An arginine projected from a helix at the centre of the binding site, between a glycine-rich loop and a hydrophobic surface. It belonged to the target, the RCK N-terminal domain of the potassium uptake protein TrkA from Halomonas elongata. All structures and outcomes described here were model predictions, and experiments might show otherwise.

Target sequence: FRRVVIVGGGNIGERLAEHLEHSHQVKIVEHNLERCTQLSERLDRTVVLHGSATSKRLLEEENIEDCDIFCALTNDDEVNIMSSMLAKRMGAKKVLTLINNAAYVDLVQGGEIDIAI

Starting nanobody: QVQLVESGGGMVQPGGSLRLSCAASGFNIGYSLMSWVRRAPGKGPEWVSDILNQGDLTWYADSVKGRFTISRDNAKNTLYLQMNSLKPEDTALYYCARIDNDTDGRNYHWGQGTQVTVSS

In silico complex, binder last:
Amino acid sequence: FRRVVIVGGGNIGERLAEHLEHSHQVKIVEHNLERCTQLSERLDRTVVLHGSATSKRLLEEENIEDCDIFCALTNDDEVNIMSSMLAKRMGAKKVLTLINNAAYVDLVQGGEIDIAI
Amino acid sequence: QVQLVESGGGMVQPGGSLRLSCAASGFNIGYSLMSWVRRAPGKGPEWVSDILNQGDLTWYADSVKGRFTISRDNAKNTLYLQMNSLKPEDTALYYCARIDNDTDGRNYHWGQGTQVTVSS
């Protein structure tokens, strides 16, 4: 079965986890503790982690190098891009990134990140 | 400002096909979670399909799996729903929707809808 790490526990991250949690091993990283509690109450099998997606130590502890899909889905484009770059350098097999500001798309499409635009 | 305009609905016989379109403006659909939702007469909204990013990740309600295909054209900023093997139960007003990440409430932006009618 496939391992998925989602950064950002907003509506998009929650919906993705709902789609995947019964067929994949899903973890969500969310920085807001109250939101983590809501997610744990609403989601069935998803592991909810309280922490920062830009923390290399957190990603190492969660074995991101063995991650099949890493999804950066916060409201903050800079966090999404930075966490995606870290995850890719650490060995995540596929990285999907939400980008709200189209100007950032041009900046990153020439790089080495698989951006799921 | 965000705007979504659905089109492509109509009347078809059972077993027929239609392709719905959703023209988006004010945002880029390639960086959004987009959905199709329908409302049958006298019923509440029913989720039909989601697409994330370039179409790599798609999901469907059990009632439409294998018959409907969600897709998008990023150059035209347009979302599509290809509906094949249509049944009378597919009769509904179809909306495309953009899902916002804001957790303060229901955060959908959607259009006026396009009517699909499947009858003999």

Residues were numbered sequentially along each chain, without an antibody scheme. Initially, binder D50 paired with target R15, binder W59 lay along the same helix, binder Y31 met the hydrophobic surface, and CDR3 reached the loop beside target N11. Each step edited the best binder so far, called the parent.

## Step 1: Positions 54 and 105

Q to D at position 54, with G to P at position 105, was predicted to be inconsequential. In CDR2, D54 gave up the glutamine's packing against target I117, while the CDR3 proline, like the glycine, only grazed target N11. Binder D102 gained hydrogen bonding to N11, perhaps compensating. The parent stood.

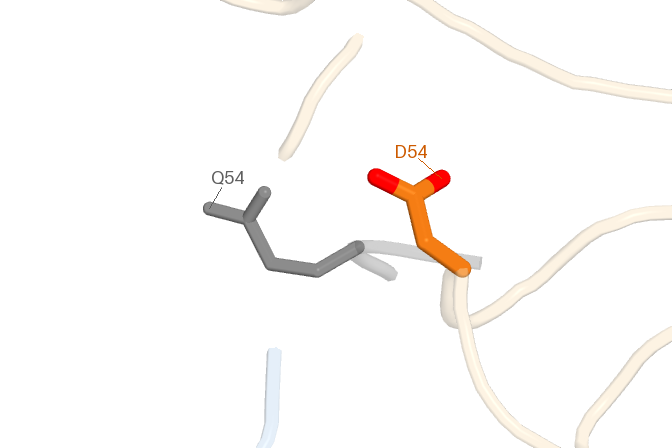
Q to D at position 54, with the old binder laid onto the new pose, the old side chain gray and the new orange; target residues, elsewhere blue, were too distant to draw. Dashes in these pictures mark polar contacts in a single prediction; some don't hold up in repeat predictions, and the text doesn't count them.

## Step 2: Positions 32 and 102

With S to Y at position 32 and D to Q at position 102, predicted affinity stayed at the parent's level. Y32 in CDR1 gained a main-chain hydrogen bond to target I117. Binder position 102 still bonded to target N11 through backbone, which may explain its tolerance. Neither edit was kept.

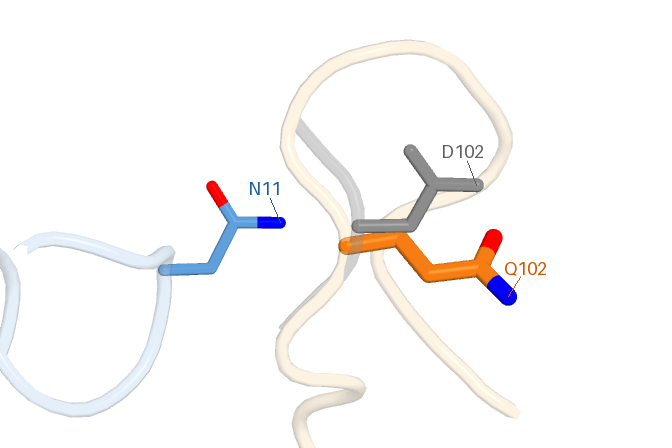
D to Q at position 102, with target N11.

## Step 3: Position 56

Between the parent and the variant with D to M at position 56, the better predicted binder was neither. The CDR2 aspartate had no stable partner, and methionine merely brushed target K94 and L96, probably burying little surface. The parent remained.

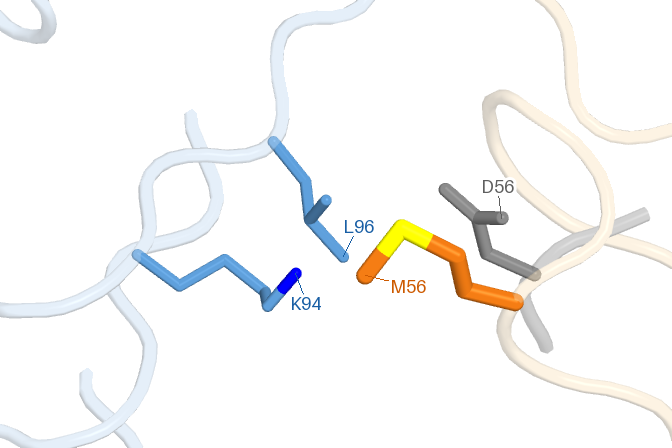
D to M at position 56, with target K94 and L96.

## Step 4: Positions 50 and 56

D to E at position 50, with D to I at position 56, probably pushed modelled binding downward. The glutamate kept the salt bridge to target R15 and the hydrogen bond to H19, but stopped packing against that histidine. Binder I56 reached target I117, while binder Y108 lost its bond to R15. The longer acid may have fitted less well, though neither edit was isolated. Both were dropped.

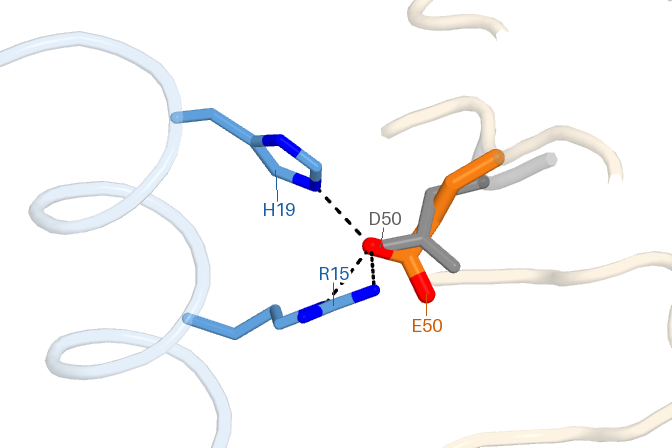
D to E at position 50, with target R15 and H19.

## Step 5: Positions 59 and 108

The model suggested that W to G at position 59, with Y to E at position 108, hindered recognition of the target. The CDR2 tryptophan had covered target L16, H19 and L20, whereas glycine scarcely reached H19. In CDR3, E108 lost the tyrosine's hydrogen bond to target R15 and formed no salt bridge in its place. Either loss could have mattered, and the pair was discarded.

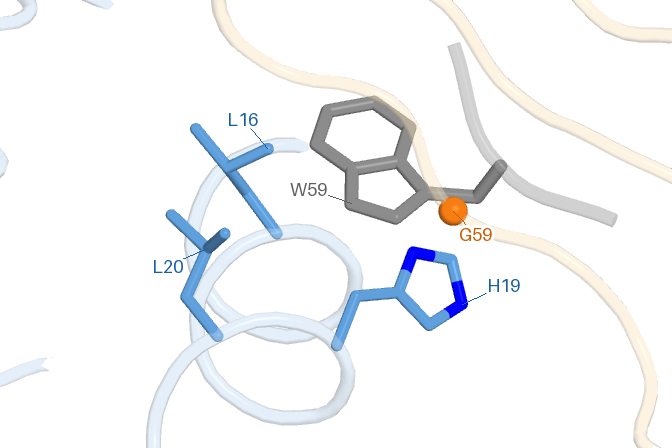
W to G at position 59, with target L16, H19 and L20.

## Step 6: Position 54

Assessed alone, Q to D at position 54 was predicted to be beneficial. Packing against target I117 gave way to a salt bridge with target K94, suggesting that a negative charge suited this strand. The proline in step 1 may therefore have masked the benefit. This variant became the parent.

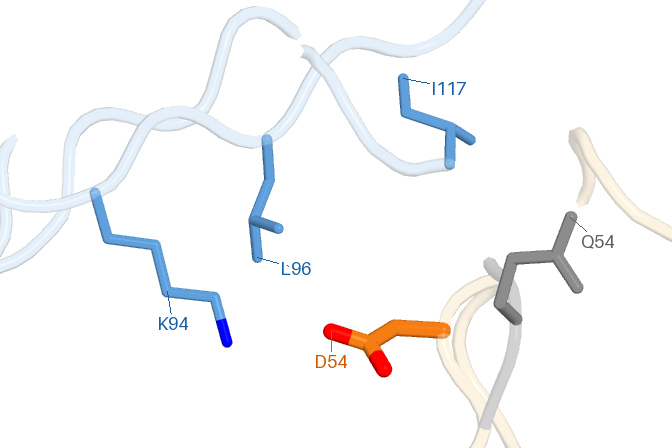
Q to D at position 54, with target K94, L96 and I117.

## Step 7: Positions 33 and 59

With L to F at position 33 and W to S at position 59, predicted affinity fell far below the parent's. Binder L33 had rested against target I12 and R15, and binder W59 against target L16 and H19. The variant could not be placed reliably, so crowding by phenylalanine and lost aromatic cover remained conjectures. Both edits were rejected.

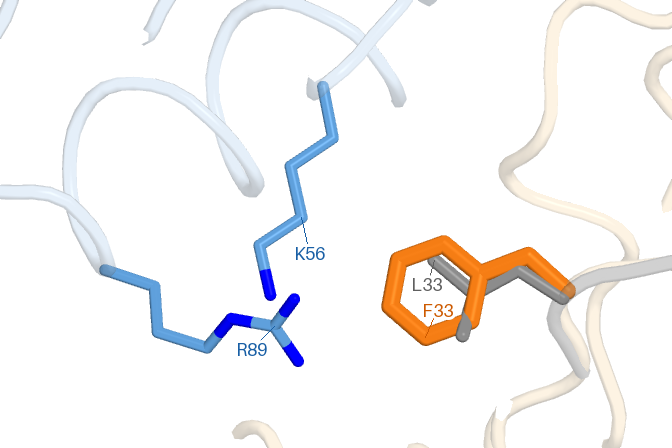
L to F at position 33, with the old binder laid onto the new pose and target K56 and R89 drawn.

## Step 8: Position 30

Neither the parent nor the variant with G to S at position 30 was the better modelled binder. This CDR1 position made no lasting contact in either form. Binder D54 lost its bridge to target K94 without evident cost, as binder Y31 gained a hydrogen bond to target Q109. Glycine stayed.

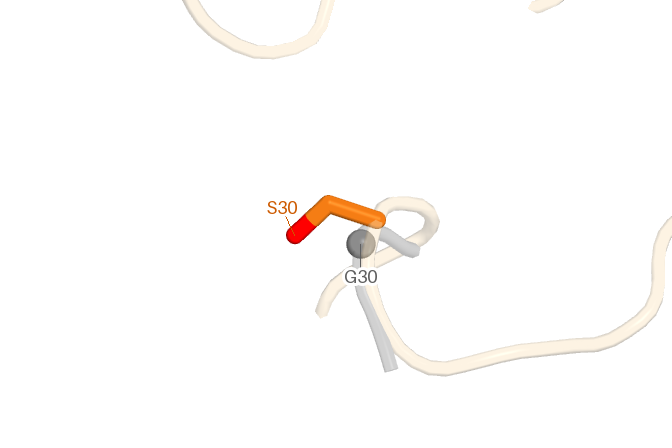
G to S at position 30, with no target residue near enough to draw.

## Step 9: Position 31

Y to F at position 31 nudged predicted binding slightly upward. The CDR1 ring kept its contacts with target I99 and V105 and extended to V108 and Q109, while its backbone bonded to that of target I99. Removing the hydroxyl plausibly let it settle into this largely nonpolar patch. The edit was carried forward.

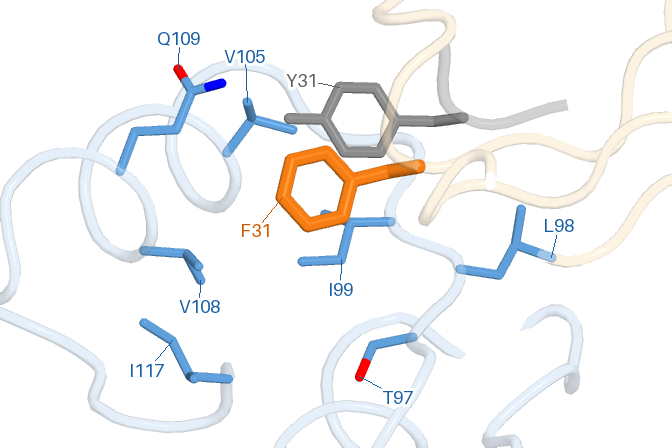
Y to F at position 31, with target residues including I99, V105, V108 and Q109.

## Step 10: Position 54

According to the model, the reversal D to Q at position 54 hindered recognition. Yet glutamine lay against target L96 and A116 and bonded to the T97 backbone, where this parent's aspartate only skimmed L96. These local contacts did not explain the decline, although binder F31 also lost its main-chain bond to target I99. Aspartate was retained.

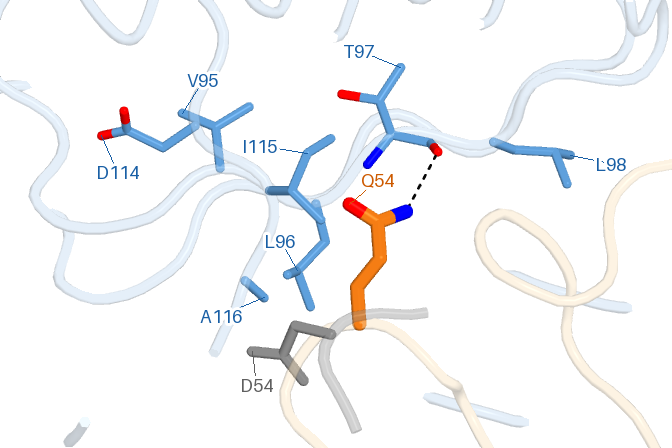
D to Q at position 54, with target residues including L96, T97 and A116.

## Step 11: Position 50

For D to Y at position 50, the computed verdict was severely detrimental. This CDR2 aspartate had held target R15 by a salt bridge and H19 by a hydrogen bond. No dependable arrangement emerged with tyrosine, whose bulky, neutral ring presumably could not replace a compact acid. The parent stood.

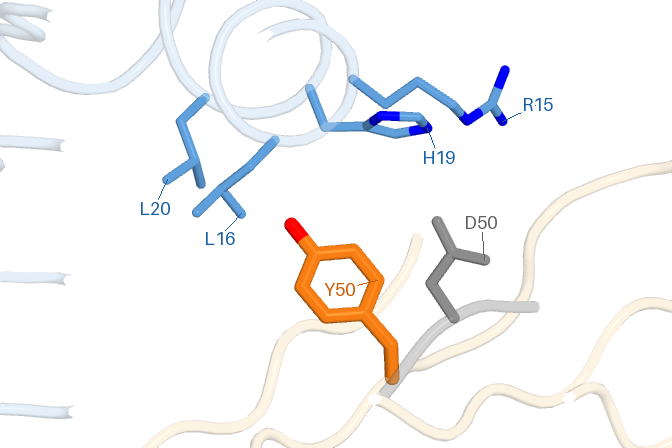
D to Y at position 50, with target R15, L16, H19 and L20.

## Step 12: Positions 103 and 107

With T to Y at position 103 and N to A at position 107, predicted affinity improved slightly over the parent. Threonine had hardly met target N11, whereas tyrosine spread across target G10, E30, N32 and R35, with a hydrogen bond to E30 and a backbone-mediated one to R35. Binder position 107 had no steady partner before or after. The new contacts offered a plausible reason, but the two CDR3 edits were never separated. Both entered the parent.

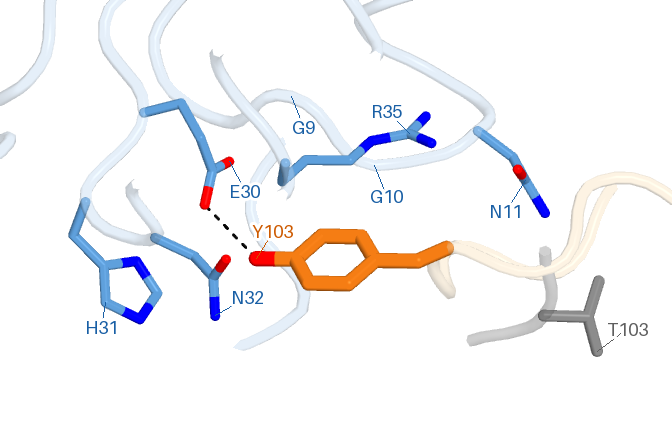
T to Y at position 103, with the old binder laid onto the new pose and target residues including G10, E30, N32 and R35.

## Step 13: Positions 99 and 102

Against the variant with I to F at position 99 and D to S at position 102, the parent was the better predicted binder. Binder I99 had nestled against target I12 and R15, which phenylalanine only brushed. Serine preserved just part of the backbone bonding to target N11. Poorer fit at either CDR3 position might have been responsible, and neither edit was kept.

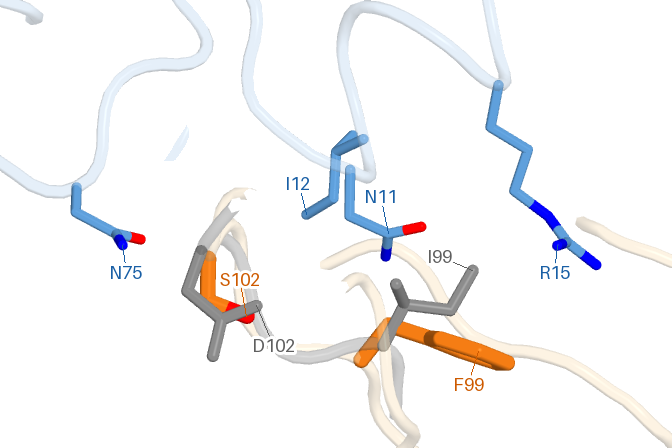
I to F at position 99 and D to S at position 102, with target N11, I12, R15 and N75.

## Step 14: Position 53

N to Y at position 53 moved modelled binding essentially nowhere. The CDR2 tyrosine turned glancing contact with target L96 and T97 into packing, and bonded to the backbone of T97 and L98. Loss of the bridge between binder D54 and target K94 may have offset these gains. Asparagine stayed.

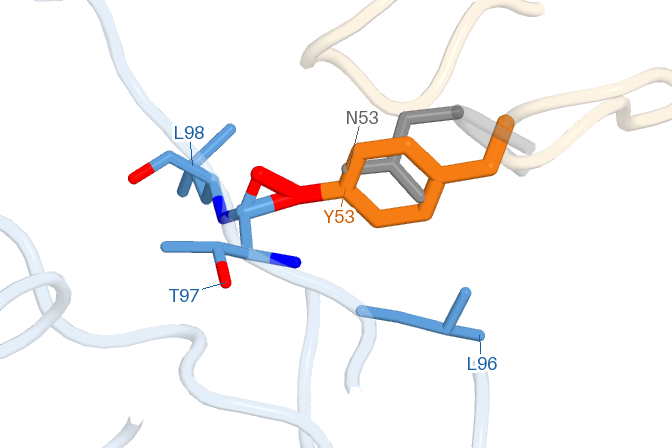
N to Y at position 53, with target L96, T97 and L98.

## Step 15: Position 28

The model suggested that N to M at position 28 did not appreciably affect recognition. Both side chains leaned from CDR1 onto target V105, so added hydrophobicity apparently offered little. Binder R106 gained salt bridges to target E14 and E18 but also approached the like-charged R15. The parent was unchanged.

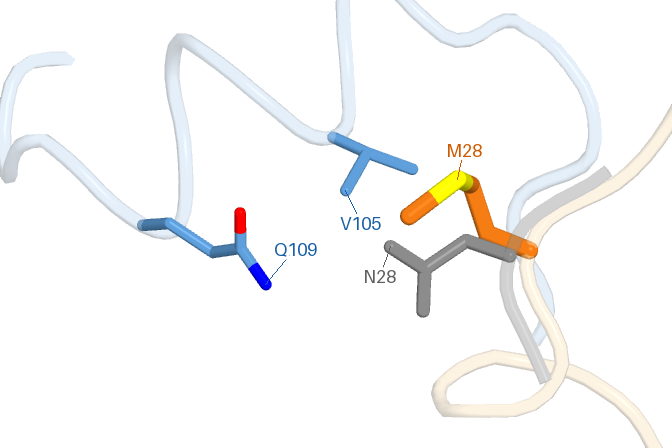
N to M at position 28, with target V105 and Q109.

## Step 16: Position 31

F to L at position 31 was predicted to be detrimental. Leucine only grazed target L98, I99 and N100, forfeiting the ring's packing against target I99, V105 and V108, along with the main-chain bond. The patch seemed to require aromatic size and shape as well as hydrophobicity. Phenylalanine was retained.

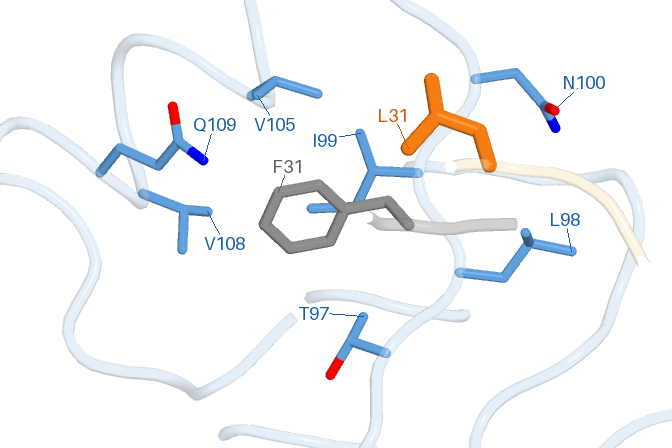
F to L at position 31, with target residues including I99, V105 and V108.

## What the predictions favored

The best design came from step 12 and carried Y to F at position 31, Q to D at position 54, T to Y at position 103 and N to A at position 107. It was predicted to bind far better than the starting nanobody, with moderate confidence in its interface.

Final sequence: QVQLVESGGGMVQPGGSLRLSCAASGFNIGFSLMSWVRRAPGKGPEWVSDILNDGDLTWYADSVKGRFTISRDNAKNTLYLQMNSLKPEDTALYYCARIDNDYDGRAYHWGQGTQVTVSS

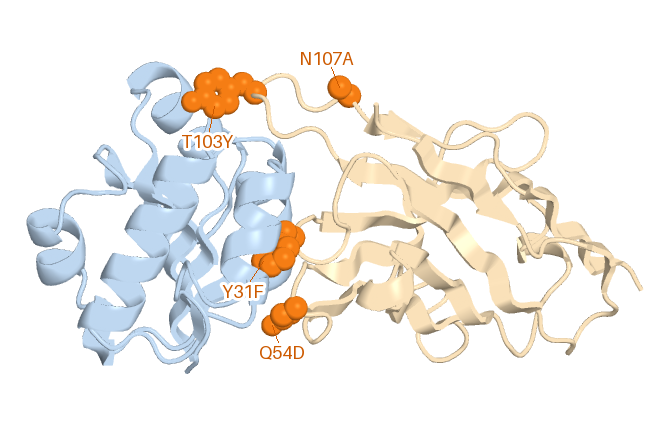
The whole final complex, with the target pale blue, the binder pale orange and side chains differing from the start as orange spheres.

Along the target helix, the predictions favored a short acid at binder position 50 for target R15 and H19, tryptophan at 59 over target L16, H19 and L20, and aliphatic residues at 33 and 99 against target I12. Evidence for those three hydrophobic positions came only from paired edits. Beyond the helix, they favored phenylalanine at 31 for the patch around target V105, and aspartate at 54 near target K94, although that salt bridge came and went. At the glycine-rich loop, the preferred design kept hydrogen bonds from binder residues 100 to 102 to target N11 and added tyrosine at 103, accompanied by alanine at 107.

The models argued against tyrosine at binder position 50, leucine at 31 and glutamine at 54, and, less directly, against small residues at 59 or phenylalanine at 33 and 99. Larger side chains at 28, 53 and 56 brought no predicted benefit, even where they added contacts.